Designing a nanobody against a STAS/SEC14 domain-containing protein

The target is a STAS/SEC14 domain-containing protein from Flavobacteriaceae.

Target sequence: MEKVYSLNFGNLIFYENYVVSIVNEGVEFKKEENDVLLQIARKHFGNIPYGFISYRMYSYSVDPMVYKESSQEENIKAIAIVSSKEVNNLSFEIEKLFFSKELQHFEQLDEAVNWIKNILDSYRPKKAI

Starting nanobody, numbered sequentially rather than by an antibody scheme: QVQLVESGGGSVQAGGSLRLSCAASGTTSLIYDIGWFRQAPGKEREGVAALSTVSGSTYYADSVKGRFTVSLDNAKNTVYLQMNSLKPEDTALYYCAASLVDVLDNWDEDEIDYWGQGTQVTVSA

Structure prediction before any mutation:
């Protein structure tokens, strides 16, 4: 079930067990913005494990402390970052230091979606006998 | 966290006017839509009027078009509802409401993130 939210600083697109964020050009993405994303995601997913995809179509800054906060979300199991080749390897390594769960960078959205789904497969409830 | 505090409610005769105010405080820069709902006794809460802080677009319920005007003072973080030509059927508890997402197309209470406590408007015949 796909649902799209327009935010002051970007858009969120919700799928069955992952969400895609697209942040606007020039935003300073800090705690306040991340709190909004987390609030909406909690309302949408409830107790369902989910993945988060940051689809970086535009240039904006990210305070890496937001990943430390996101690590405390029990139901976020992985974060994928999708961007062109311009992603600095050092920047990615710094972001990884703040997120205690799976974090990975991809050049294409479909790669990130497949990776997220593979990780989430390990958290699916087993069928009762 | 956003706090919304309404004021300006009261009693007025039919044909009269009132102006409601809603002061917003906290992380108000992230509000997308802000506006008003009302609930008459025994009825469902309904959207009245709202405004996008992003585009300046407005929403009005058909029952209030031409009589009510919503406006925003950005400097004071205050949204107003100017209510003219009031009718007894406008009697209700009026709530300020804010959404972090764009919901102006139908101004639906299911998408509201923050609510005020409400201010009573009573319109006598």

Every structure and outcome here is computed, and none has been confirmed by experiment.

Problem: The first candidate combines L30Q in the binder's CDR1 loop with V101L in CDR3. L30 rests against target F9, E32 and V36, and V101 against target Y5 and L7. What is the expected effect on binding?

Solution: It is expected to diminish greatly, so the starting nanobody remains the working design. The candidate cannot be placed reliably on the target. Losing leucine's nonpolar contact may be responsible, but the substitutions are not tested separately.

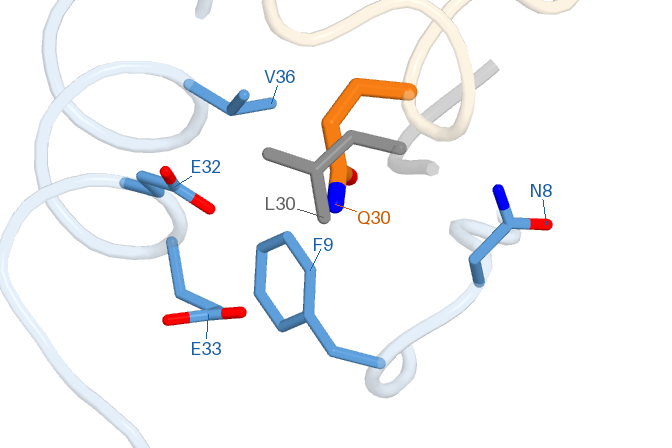
L30Q, with the old side chain gray, the new one orange, and target N8, F9, E32, E33 and V36 blue. Here and below, any dashes link polar atoms that lie close in one sampled model; the description keeps to bonds found in a majority of the models.

Problem: S29 in CDR1 makes a backbone hydrogen bond to target N8, and D113 in CDR3 hydrogen bonds to target Q39. What would you expect S29R and D113N together to do?

Solution: They probably strengthen binding, and both enter the working design. R29 forms salt bridges with target E32 and E33, while N113 only grazes Q39. Charge pairing is a plausible source of the gain, though either substitution could contribute.

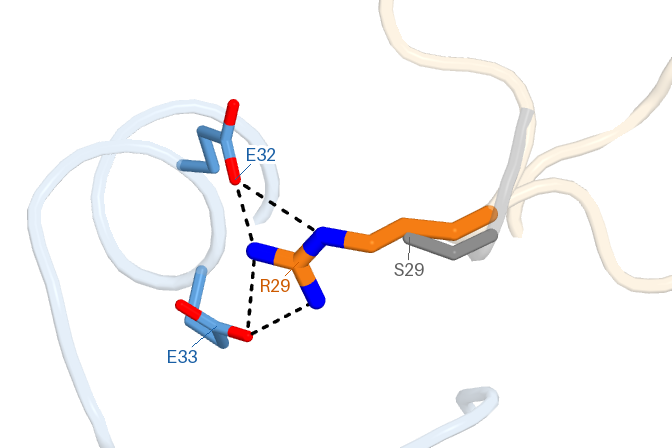
S29R beside target E32 and E33.

Problem: L100 in CDR3 lies against V36 on a target helix. Does L100E send predicted binding up, down or nowhere?

Solution: Far down, so L100 stays. No dependable binding arrangement emerges, probably because a charged carboxylate gives up water for little return beside a nonpolar valine.

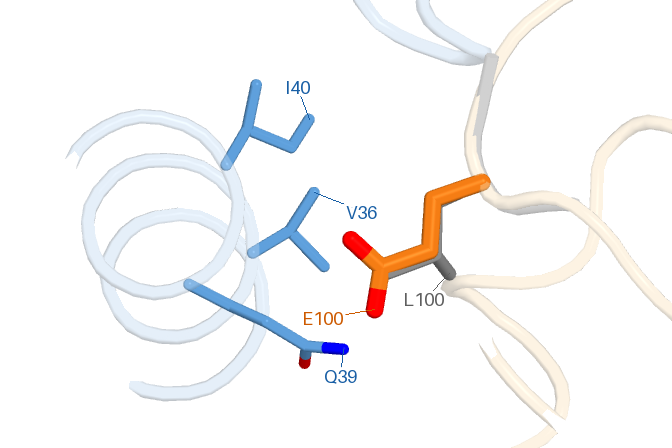
L100E laid onto the earlier design's pose, with target V36, Q39 and I40.

Problem: D110 in CDR3 makes a backbone hydrogen bond to target K43. Is D110S worth pursuing?

Solution: Not for binding, which is predicted to stay about the same, and D110 remains. Serine keeps the backbone bond, suggesting that this contact does not need an acidic side chain.

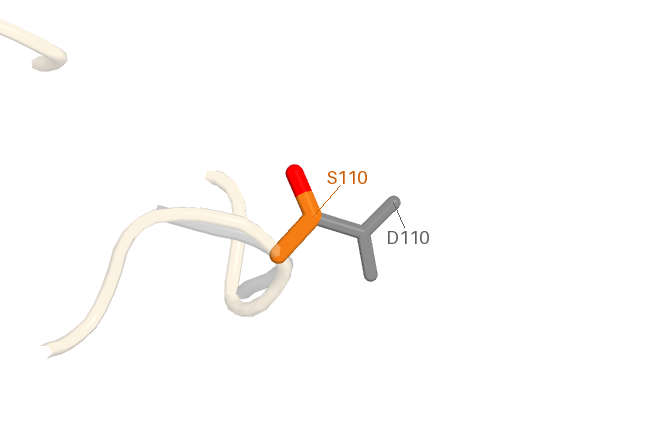
D110S, with no target residue near enough to draw.

Problem: Y114 in CDR3 hydrogen bonds to target Q39. Should Y114T be a priority when choosing binders to make?

Solution: There is no particular reason, since computed binding hardly changes, and Y114 stays. The shorter threonine has no lasting contact with the target, so the tyrosine's bond seems to add little.

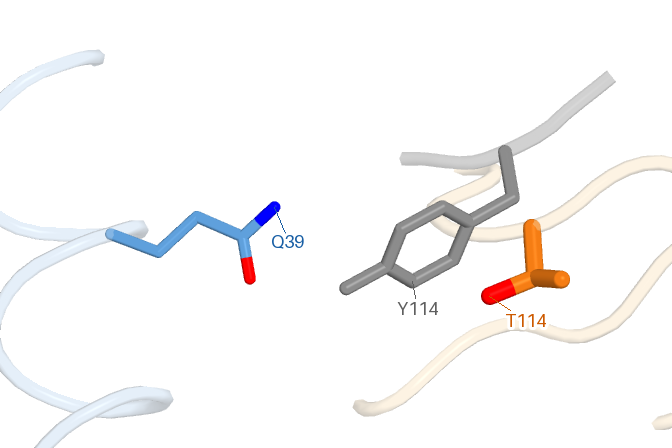
Y114T beside target Q39.

Problem: Binder R29 forms salt bridges with target E32 and E33. What effect should R29K have?

Solution: It is expected to diminish binding, so R29 is kept. Lysine only brushes target N8 and E33. Positive charge alone appears insufficient: arginine's longer reach and broad guanidinium group may be what lets it span the neighboring glutamates.

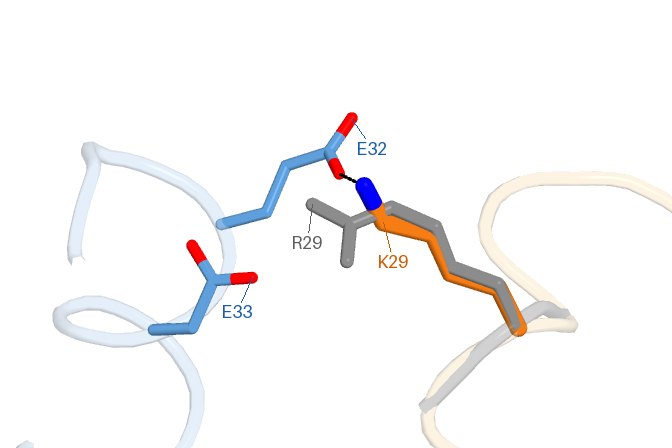
R29K beside target E32 and E33.

Problem: Binder N113 makes only glancing contact with target Q39. What, if anything, would N113Y do to the strength of binding?

Solution: It is predicted to strengthen it, and Y113 joins the working design. The tyrosine lies against target Q39, I40 and K43. Binder L100 also gains contact with Q39, and binder E111 gains a hydrogen bond to target Y5. The ring probably covers helix surface that asparagine cannot reach, and may help seat the rest of CDR3.

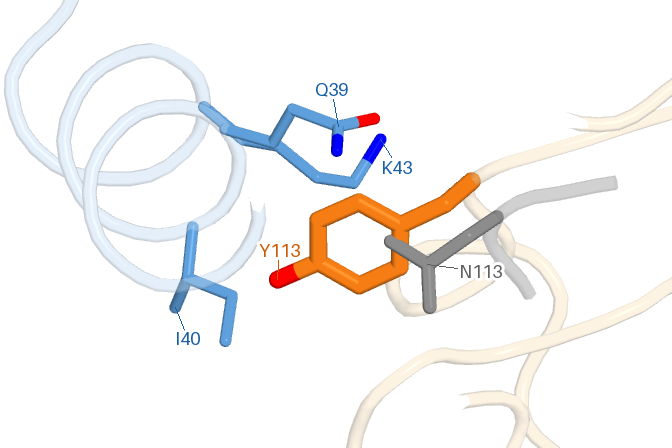
N113Y beside target Q39, I40 and K43.

Problem: Y113S puts serine in place of the binder ring that meets target Q39, I40 and K43. Is modelled binding up, down or flat?

Solution: Down, and Y113 stays. Serine scarcely reaches target Q39, and binder L100 loses its own contact there. Both side chains carry a hydroxyl, so tyrosine's advantage likely lies in its size and aromatic surface.

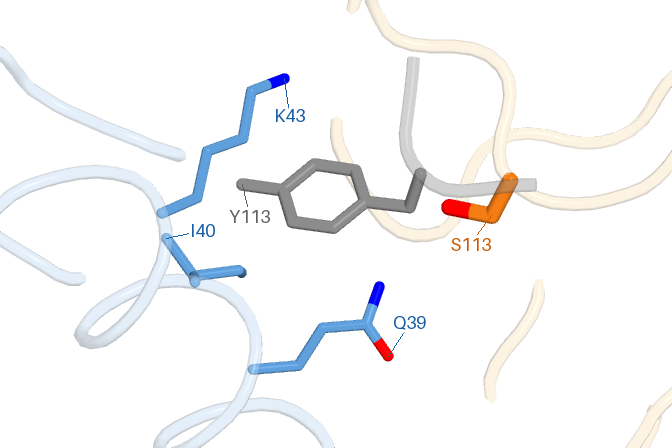
Y113S beside target Q39, I40 and K43.

Problem: V54 in CDR2 lightly touches target N8. Is V54G worth following up?

Solution: Not for predicted binding, which is essentially unchanged, so V54 remains. Glycine makes no persistent target contact, suggesting that the valine's touch matters little.

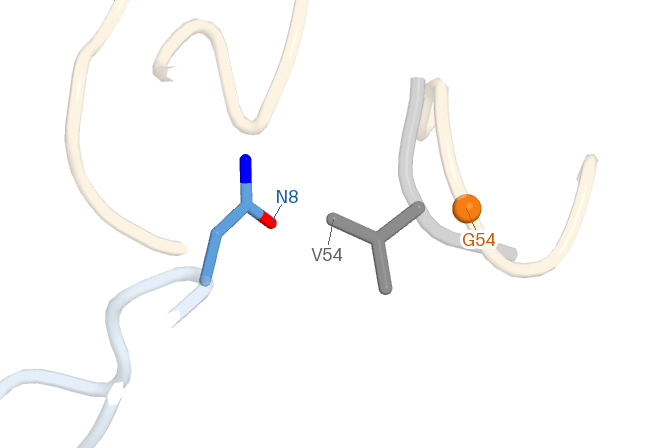
V54G beside target N8.

Problem: Binder L30 now sits against target N8, F9, E32 and V36. Should L30R be prioritized?

Solution: No, predicted binding falls sharply, and L30 is retained. The model finds no convincing placement for this candidate. Arginine could in principle pair with E32, but its charge probably suits the nonpolar surface of F9 and V36 poorly.

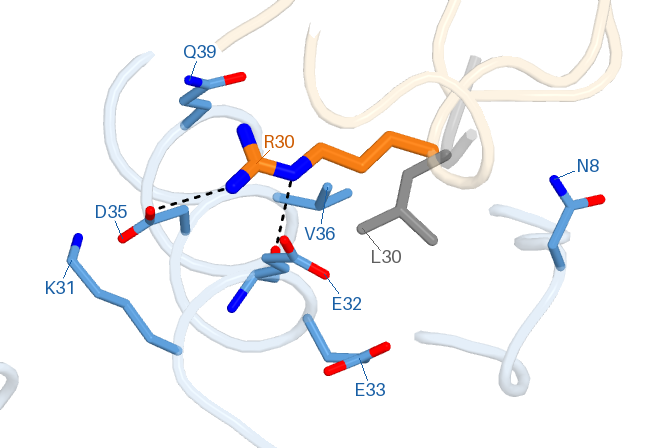
L30R with target N8, K31, E32, E33, D35, V36 and Q39.

Problem: L30E gives the same binder position, against target N8, F9, E32 and V36, a negative charge. What is the expected effect?

Solution: Binding is expected to diminish greatly, so L30 again stays. Glutamate still meets V36 but sits close to the negative charge of target E32. Repulsion likely adds to the cost of replacing a nonpolar side chain.

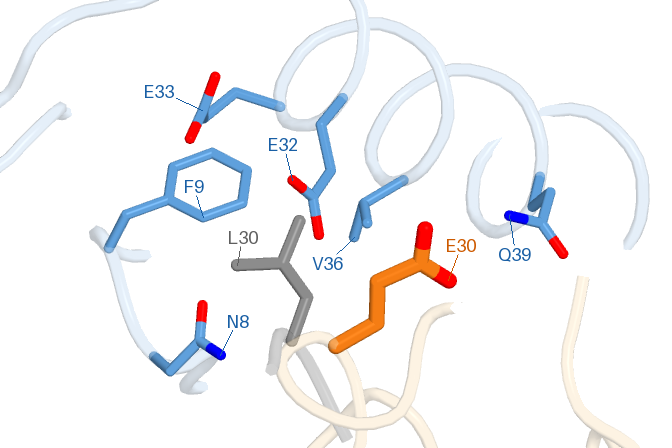
L30E with target N8, F9, E32, E33, V36 and Q39.

Problem: In CDR3, D102 shares a backbone-to-backbone hydrogen bond with target S6. Binder E111 forms a salt bridge with target K3, and both leans on and hydrogen bonds to target Y5. What would D102N with E111I do to binding?

Solution: The pair is predicted to weaken it, and neither is adopted. N102 preserves the backbone bond, whereas I111 holds no stable target contact. The lost glutamate interactions are the likelier cause, although a cost from D102N cannot be excluded.

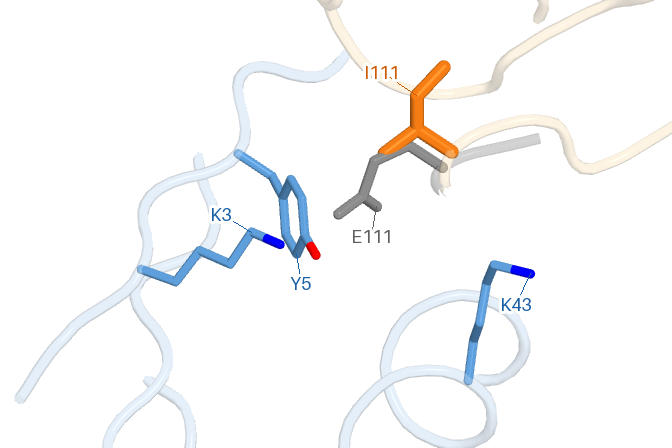
E111I with target K3, Y5 and K43.

Problem: T53 and V54 in CDR2 each graze target N8. With T53Y and V54H together, is computed binding up, down or flat?

Solution: About flat, so the working design stands. Y53 finds no steady partner on the target, and H54 only skims N8. Binder L30 gains a backbone hydrogen bond to N8 without evident benefit. These CDR2 positions seem peripheral to the interface.

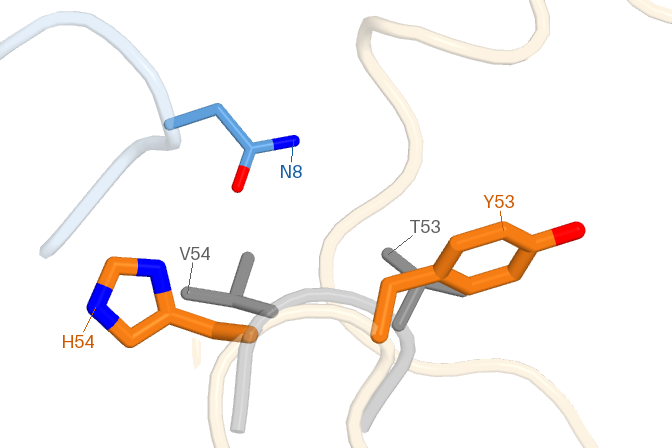
T53Y and V54H with target N8.

Problem: L30F puts an aromatic ring where the binder's leucine meets target N8, F9, E32 and V36. Is it worth pursuing?

Solution: Yes, it is predicted to bind better, and F30 enters the working design. Phenylalanine settles against target F9, E32, E33 and V36. It probably offers a broader contact while preserving the nonpolar character that glutamine, arginine and glutamate lack.

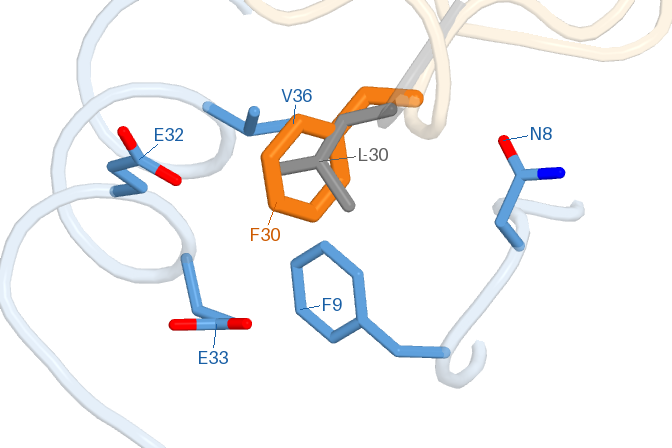
L30F with target N8, F9, E32, E33 and V36.

Problem: V101 in CDR3 nestles against target Y5, L7 and I40. Does V101A deserve priority?

Solution: Not particularly, as predicted binding is about the same, and V101 stays. Alanine retains only the contact with Y5. The contacts do not explain why losing the others costs so little.

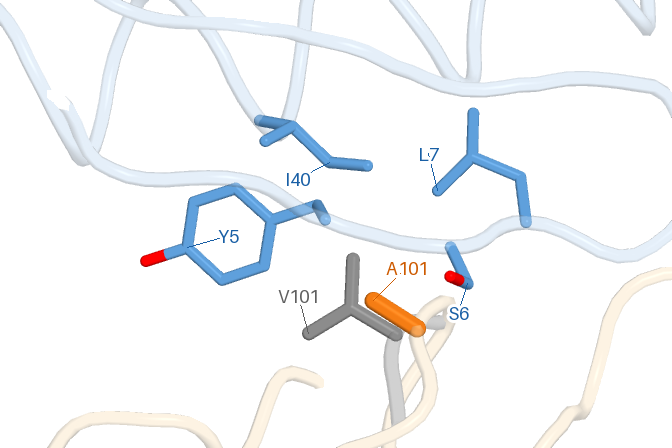
V101A with target Y5, S6, L7 and I40.

The best design overall carries S29R, L30F and D113Y, the last reached by way of asparagine. It is predicted to bind far better than the starting nanobody, and its interface is modelled with confidence.

Final sequence: QVQLVESGGGSVQAGGSLRLSCAASGTTRFIYDIGWFRQAPGKEREGVAALSTVSGSTYYADSVKGRFTVSLDNAKNTVYLQMNSLKPEDTALYYCAASLVDVLDNWDEDEIYYWGQGTQVTVSA

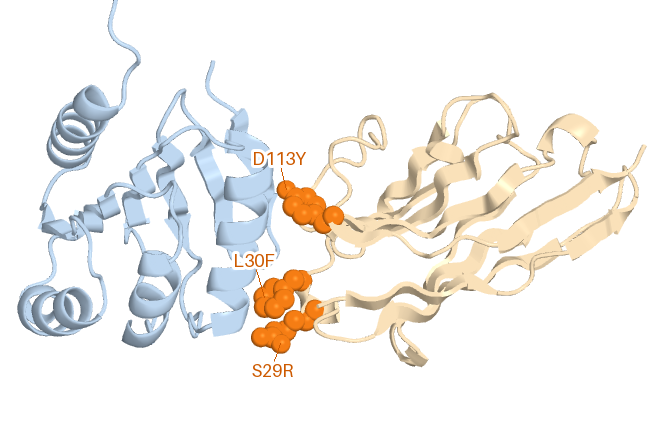
The whole final complex, with the target pale blue, the binder pale orange, and side chains that differ from the start as orange spheres.

The predictions favor a binder that covers the target's nonpolar patches and pairs with the charges beside them. In CDR1, that means arginine rather than lysine at 29, facing target E32 and E33, and a large hydrophobic residue at 30, preferably phenylalanine, against target F9 and V36. In CDR3, they favor leucine at 100 and tyrosine at 113 along the target helix from V36 to K43. Glutamate at 111, facing target K3 and Y5, is probably worth keeping, though the evidence comes from a paired substitution.

The backbone bonds from binder positions 102 and 110 survive the side-chain changes tried, and positions 53, 54 and 114 appear tolerant, as does 101 toward alanine. The predictions argue against charged and probably other polar residues at 30, an acid at 100, and a small side chain at 113.